The target is a YCII-related domain-containing protein from Acetobacteraceae.

Target sequence: MPQYVVIAWDGTDAGAPARRLAARPAHLDNVAPMVEAGRLKIGGAIVDEAGGMIGSVCILDVASREELDHWLATDPYVTGKVWQKIEVHPMRIAVQARHG

Starting minibinder: MSVEEEVKELLKELKKGIKRFKKKIKKKKKEEGSSKKIERFMKYLKSFKIKYEELKEKSKDPKESKKELKRLLAMLIDALDQLEYDFDNGEDYD

The predicted pose of the binder on its target:
Amino acid sequence: MPQYVVIAWDGTDAGAPARRLAARPAHLDNVAPMVEAGRLKIGGAIVDEAGGMIGSVCILDVASREELDHWLATDPYVTGKVWQKIEVHPMRIAVQARHG
Amino acid sequence: MSVEEEVKELLKELKKGIKRFKKKIKKKKKEEGSSKKIERFMKYLKSFKIKYEELKEKSKDPKESKKELKRLLAMLIDALDQLEYDFDNGEDYD
């Protein structure tokens, strides 16, 4: 099963935090089916020293890179210009903690 | 009410919300001193002010979609309300 890490960075302009906060409810709605299907393994915000969100990390199991690219292209953080630099790397999970 | 009037009312609402929340954060800073929480929320609020100014300027351009401006303003107002709720409830994580 192909696994990918997505490392996405928000814009560095002063409007970027408000853009993220405005799009966040729609983004969470968009990722929920991926979580339920077991496809989004880890999702989280990258934060600065004050705890402000400046990017995201996602670790996913998807059928193909094409499926991942399609999902990314339609995500509210992409369409709402929250994420302005996106890295996608194939990877393999070696260790994972279990939580509840 | 026309879309244009709705945009004007939403701009007014967003501006008032930003001013009210700024006063609240400054009062809390004066009472408790600076903290990473205060710094974080002030940075977020400044970002909302920047977006407010951008959308206010766009509202003056007849080429800009007023329906899209209305949508964006509503999203910002909702996000600002949530941000203020998080601040009031002492939460340091999201």

Every structure and outcome here is a computational prediction, and none comes from an assay.

The first step mutates Leu76 to Ile, in the binder's third helix, and the result underperforms the starting design in silico by a wide margin. Leu76 only grazes target Ala18 and Ala22, yet with Ile no reliable complex is predicted. Ile branches next to the backbone and suits helices less well, so it may disturb the binder's own packing. The starting design remains the reference, the design to beat.

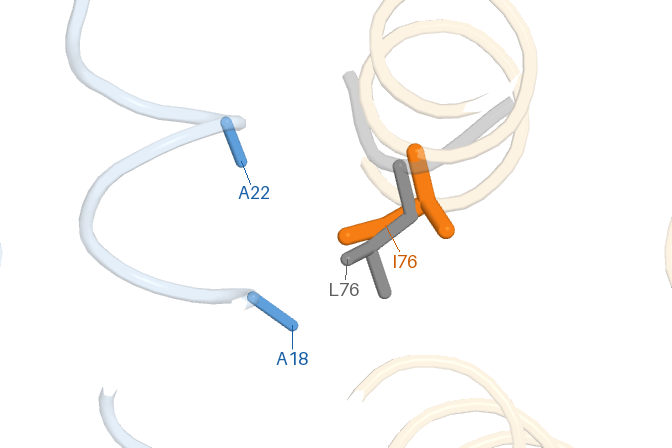
Leu76 to Ile near target Ala18 and Ala22, with the old side chain gray, the new one orange and target residues blue. The close-ups each come from a single predicted structure, whose polar contacts are dashed; the description keeps to bonds found in a majority of the models.

Ser47 to Thr, in the second helix, underperforms badly. Ser47 hydrogen-bonds to the backbone of target Ala14, Gly15 and Ala18 and rests against Pro17 and Ala18, while the Thr variant has no dependable placement. Thr keeps the hydroxyl, so its extra methyl group may be too much this close to the target's backbone.

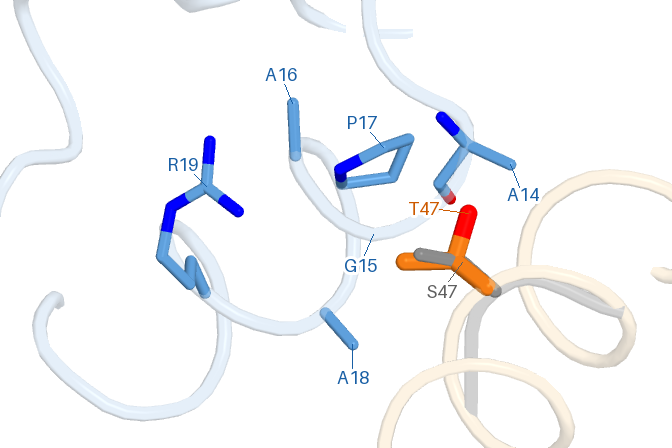
Ser47 to Thr, overlaid on the earlier pose, beside target Ala14 through Arg19.

Ser65 to Asp, in a binder loop, outperforms the reference in silico and is carried forward. Neither residue keeps a lasting contact with the target, so the interface does not explain the gain. An effect on the loop or on the binder's overall charge is possible.

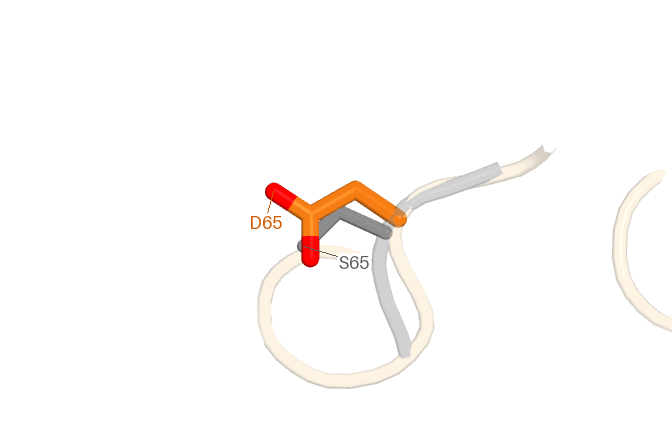
Ser65 to Asp, with no target residue close enough to be drawn.

With Ala79 to Phe, in the third helix, the design falls far below the reference. Ala79 lies against target Leu21, and with Phe the prediction settles on no clear binding mode. Both side chains are hydrophobic, but a space that fits a methyl group probably cannot take an aromatic ring.

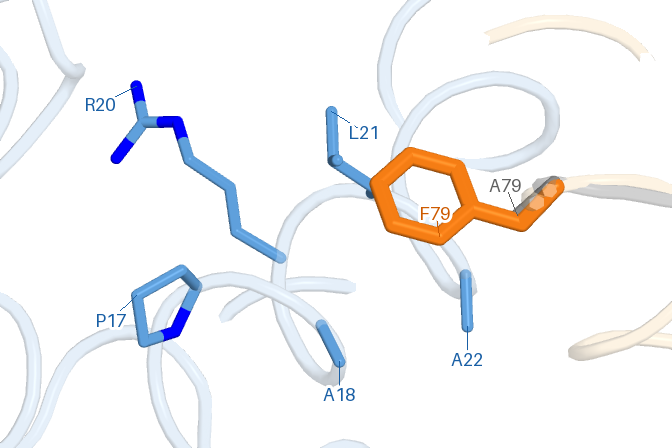
Ala79 to Phe, overlaid on the earlier pose, near target Ala18, Leu21 and Ala22.

The next step, Ser47 to Ala, underperforms heavily. Ala lacks the hydroxyl with which Ser can bond to the backbone of target Ala14, Gly15 and Ala18, and no trustworthy complex emerges. Being small is apparently not sufficient here.

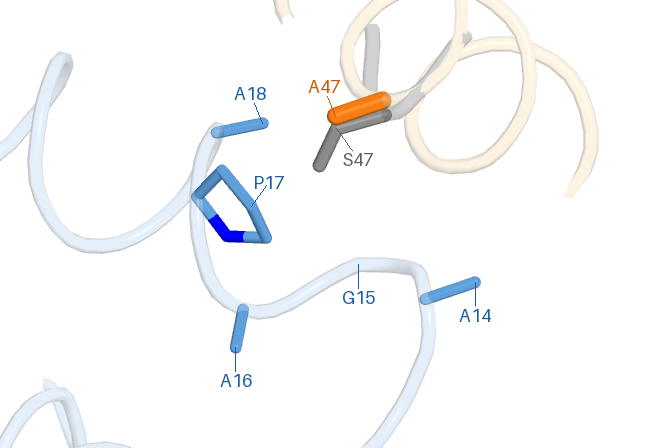
Ser47 to Ala beside target Ala14 through Ala18.

Mutating Arg40 to Asn, in the second helix, gives a design that greatly underperforms. Arg40 hydrogen-bonds to the backbone of target Ala50 and lies along Gly51 and Gly52, whereas the Asn variant cannot be placed with confidence. Asn is shorter, uncharged and less suited to a helix, and any of these differences could matter.

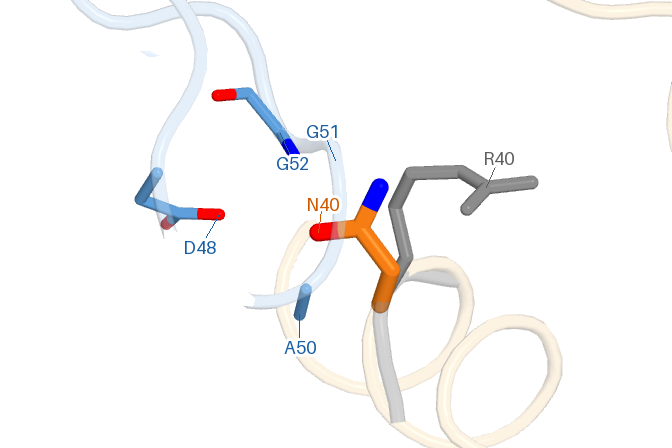
Arg40 to Asn, overlaid on the earlier pose, near target Asp48, Ala50, Gly51 and Gly52.

Ser47 to Tyr also underperforms by a large margin, with no convincing complex predicted. Tyr has a hydroxyl, but at the far end of a bulky ring. It probably cannot fit where Ser nestles against the start of the target helix around Pro17.

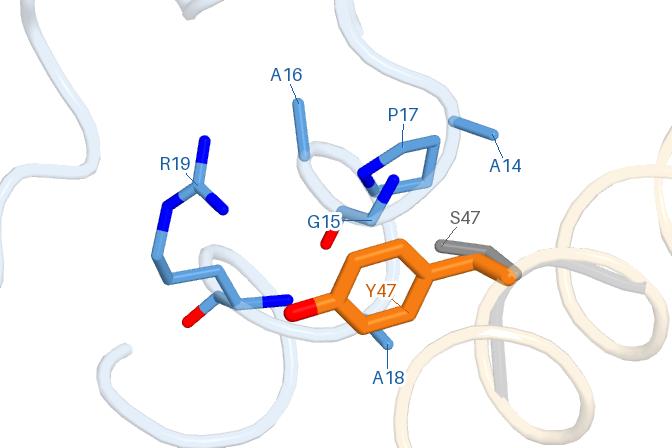
Ser47 to Tyr, overlaid on the earlier pose, beside target Ala14 through Arg19.

Lys51 to Glu, in the second helix, outperforms the reference and takes its place. Lys51 touches target Gly15 and Ala18 but holds a positive charge near target Arg19. Glu keeps both contacts, leans on Arg19 and forms a salt bridge with it. Turning repulsion into attraction plausibly outweighs the cost of bringing a negative charge near target Asp13.

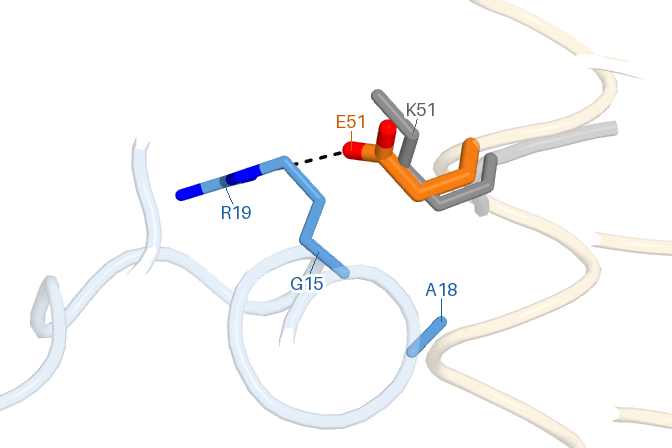
Lys51 to Glu beside target Gly15, Ala18 and Arg19.

On this new reference, Ser47 to Gly performs about equally in silico and is not kept. The hydrogen bonds of Ser disappear and Gly merely brushes target Ala14, Gly15 and Ala18, while binder Leu76 gains packing against target Ala22. That shift may compensate. This design, at least, can do without the hydroxyl, although the contacts do not say why Gly fares better than Ala did.

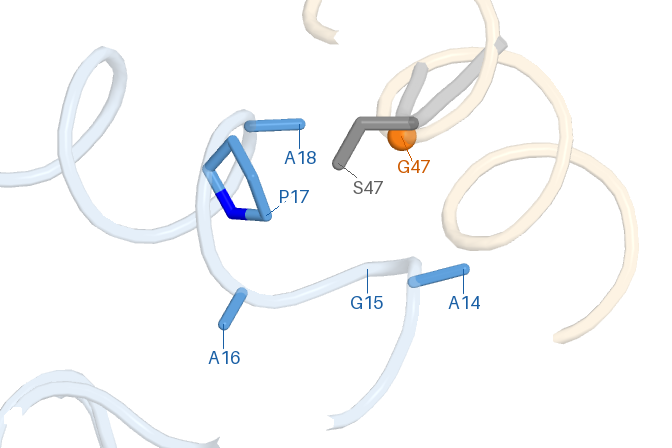
Ser47 to Gly beside target Ala14 through Ala18.

Glu51 to Gly underperforms the reference. Gly makes no lasting target contact, giving up the salt bridge to target Arg19 and the packing against Gly15, Ala18 and Arg19. This suggests that Glu contributes more than the removal of an unfavorable Lys, though Gly may also loosen the binder's helix.

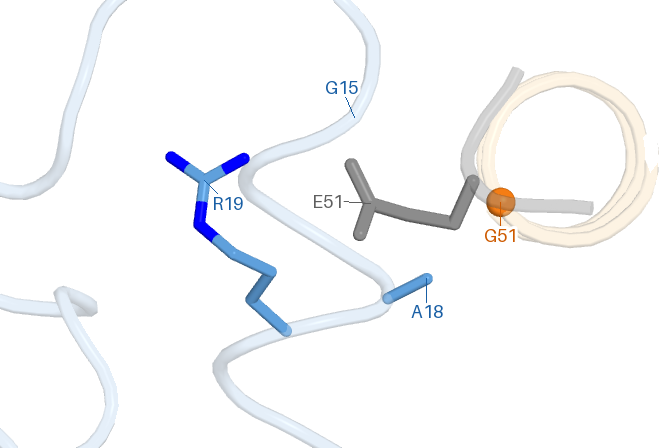
Glu51 to Gly near target Gly15, Ala18 and Arg19.

Tyr44 to Met, in the second helix, outperforms in silico and becomes the reference. Met keeps the packing of Tyr against target Pro17 and Leu21 but loses its hydrogen bond to the backbone of target Met53. Binder Arg40 also lets go of target Ala50, Gly51 and Gly52, while binder Met75 and Leu76 gain contacts with target Ala23 and Ala22, respectively. A flexible, nonpolar side chain may let the binder settle better onto the target helix. The Arg40 contacts prove dispensable here, so their loss alone may not explain the earlier Asn result.

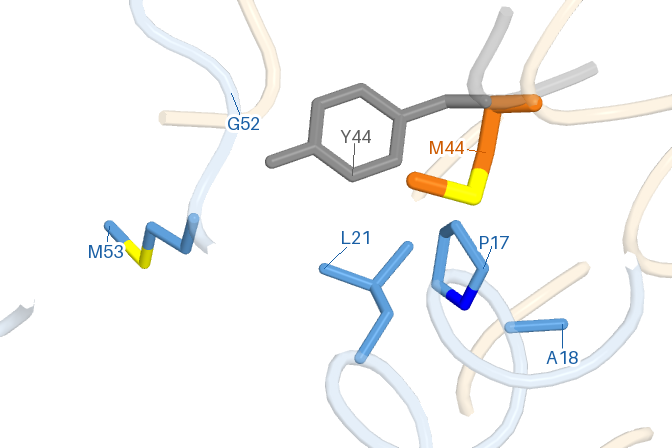
Tyr44 to Met near target Pro17, Leu21, Gly52 and Met53.

Ile50 to Met, also in the second helix, leaves performance essentially unchanged, and Ile stays. Ile covers target Ala14 and Gly15, while Met touches only Ala14. This spot seems to accept either hydrophobic shape.

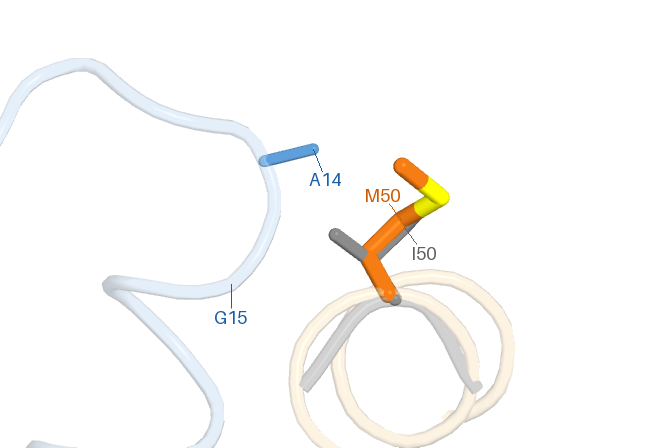
Ile50 to Met beside target Ala14 and Gly15.

Asp94 to Gln, at the binder's C-terminal end, is on a par with the reference and is not adopted. Asp has no persistent target contact, and Gln only skims target Gly51, Gly52 and Met53. Binder Ser47 gains a hydrogen bond to the backbone of target Gly15, and binder Ala79 meets target Leu21, but these additions bring no clear predicted benefit.

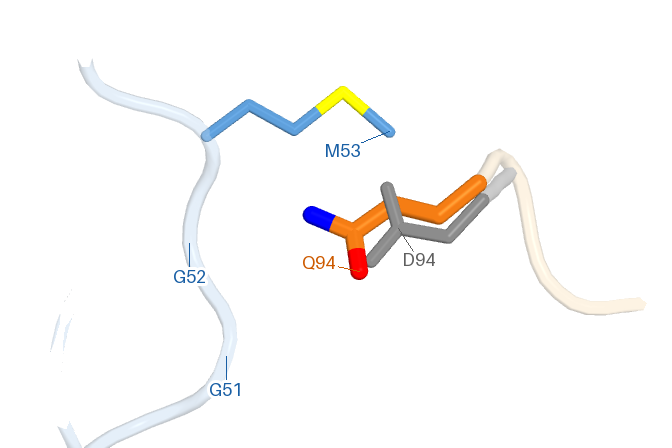
Asp94 to Gln near target Gly51, Gly52 and Met53.

With Ser47 to Asn, the design underperforms. In the current reference, Ser bonds to the backbone of target Ala14 and Ala18 and touches Pro17. Asn keeps the Ala14 bond and the Pro17 contact but loses the bond to Ala18, and binder Ile50 comes away from target Gly15. The larger amide seems an imperfect fit for this tight site.

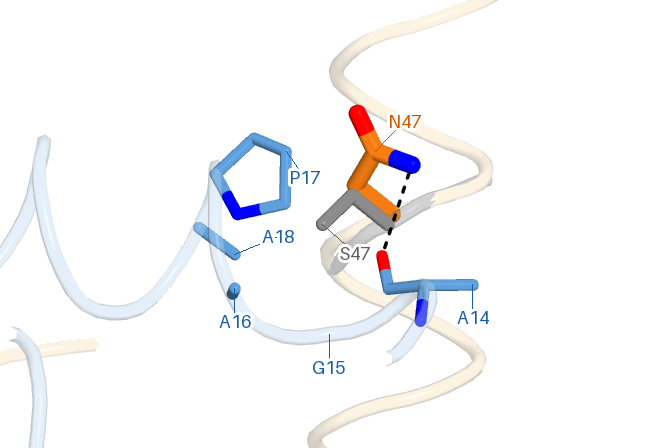
Ser47 to Asn beside target Ala14 through Ala18.

Ser47 to Gly, now in the design carrying Met44, underperforms severely in silico. Gly again loses the hydrogen bonds and makes only faint contact with target Ala14, Gly15 and Ala18. Binder Met44, Glu51 and Ala79 pick up target Ala18, Gly15 and Leu21, respectively, while binder Ile50 loses Gly15 and Leu76 loses Ala18. The same mutation was neutral alongside Tyr44. Perhaps, with the Tyr44 and Arg40 hydrogen bonds gone, the interface depends more on Ser47. A mutation tolerated in one design can be costly in the next.

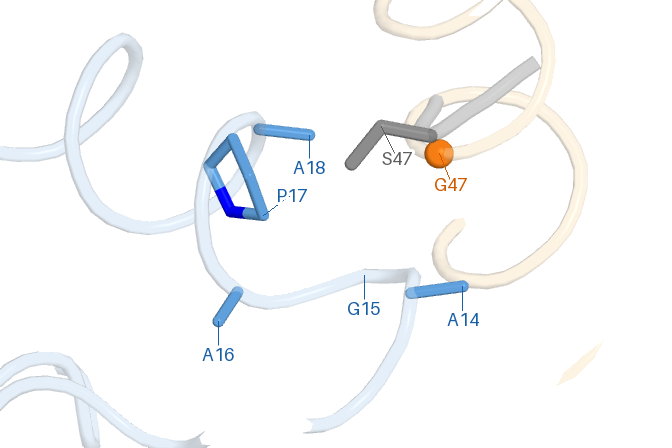
Ser47 to Gly in the Met44 design, beside target Ala14 through Ala18.

Phe48 to Lys, in the second helix, underperforms drastically. Phe48 sits against target Ala18 and Leu21, and the Lys variant yields no reliable complex. The likely cause is the exchange of a hydrophobic ring for a positive charge on a nonpolar patch, with target Arg19 nearby.

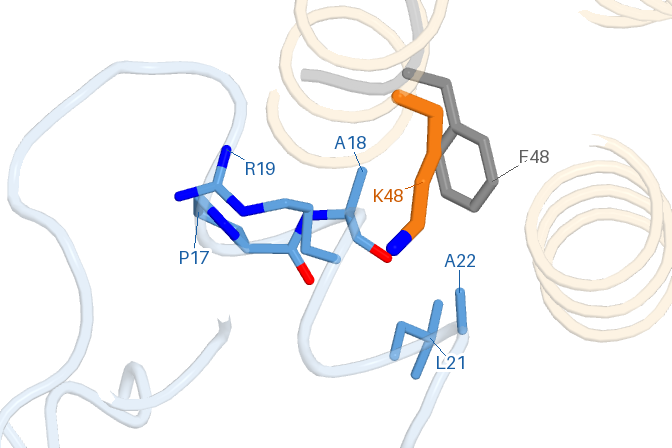
Phe48 to Lys, overlaid on the earlier pose, near target Ala18, Arg19 and Leu21.

The best design overall carries Ser65 to Asp, Lys51 to Glu and Tyr44 to Met. It far outperforms the starting design in silico, and its interface is predicted with confidence.

Final sequence: MSVEEEVKELLKELKKGIKRFKKKIKKKKKEEGSSKKIERFMKMLKSFKIEYEELKEKSKDPKEDKKELKRLLAMLIDALDQLEYDFDNGEDYD

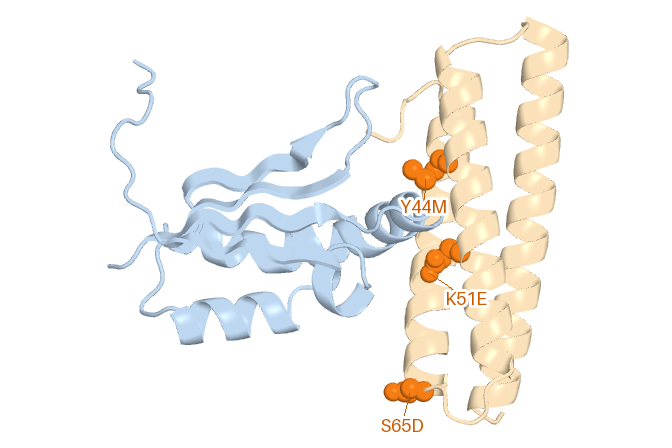
The final complex, with the target pale blue, the binder pale orange and the side chains that differ from the start as orange spheres.

The predictions favor a binder whose second and third helices cover the target helix from Gly15 to Ala23, along with the adjoining Ala14. Most of this surface calls for nonpolar partners. Binder Met44, preferred over Tyr, meets target Pro17 and Leu21, and Phe48 covers Ala18 and Leu21. Ile or Met at binder position 50 lies on target Ala14. In the third helix, binder Met75, Leu76 and the small Ala79 gather around target Ala22.

Two polar side chains complete the modelled interface. Binder position 47 favors Ser, small enough to approach the target's backbone and able to hydrogen-bond to it, and position 51 favors Glu, paired with target Arg19. Away from the interface, Asp is preferred to Ser at binder position 65, for reasons the contacts do not reveal.

The predictions argue against Lys or Gly at binder position 51, Lys at 48, Ile at 76, a bulky ring at 79 and, at least alongside Tyr44, Asn at 40. At position 47 they disfavor larger side chains and Ala, and they tolerate Gly only in the design that still has Tyr44.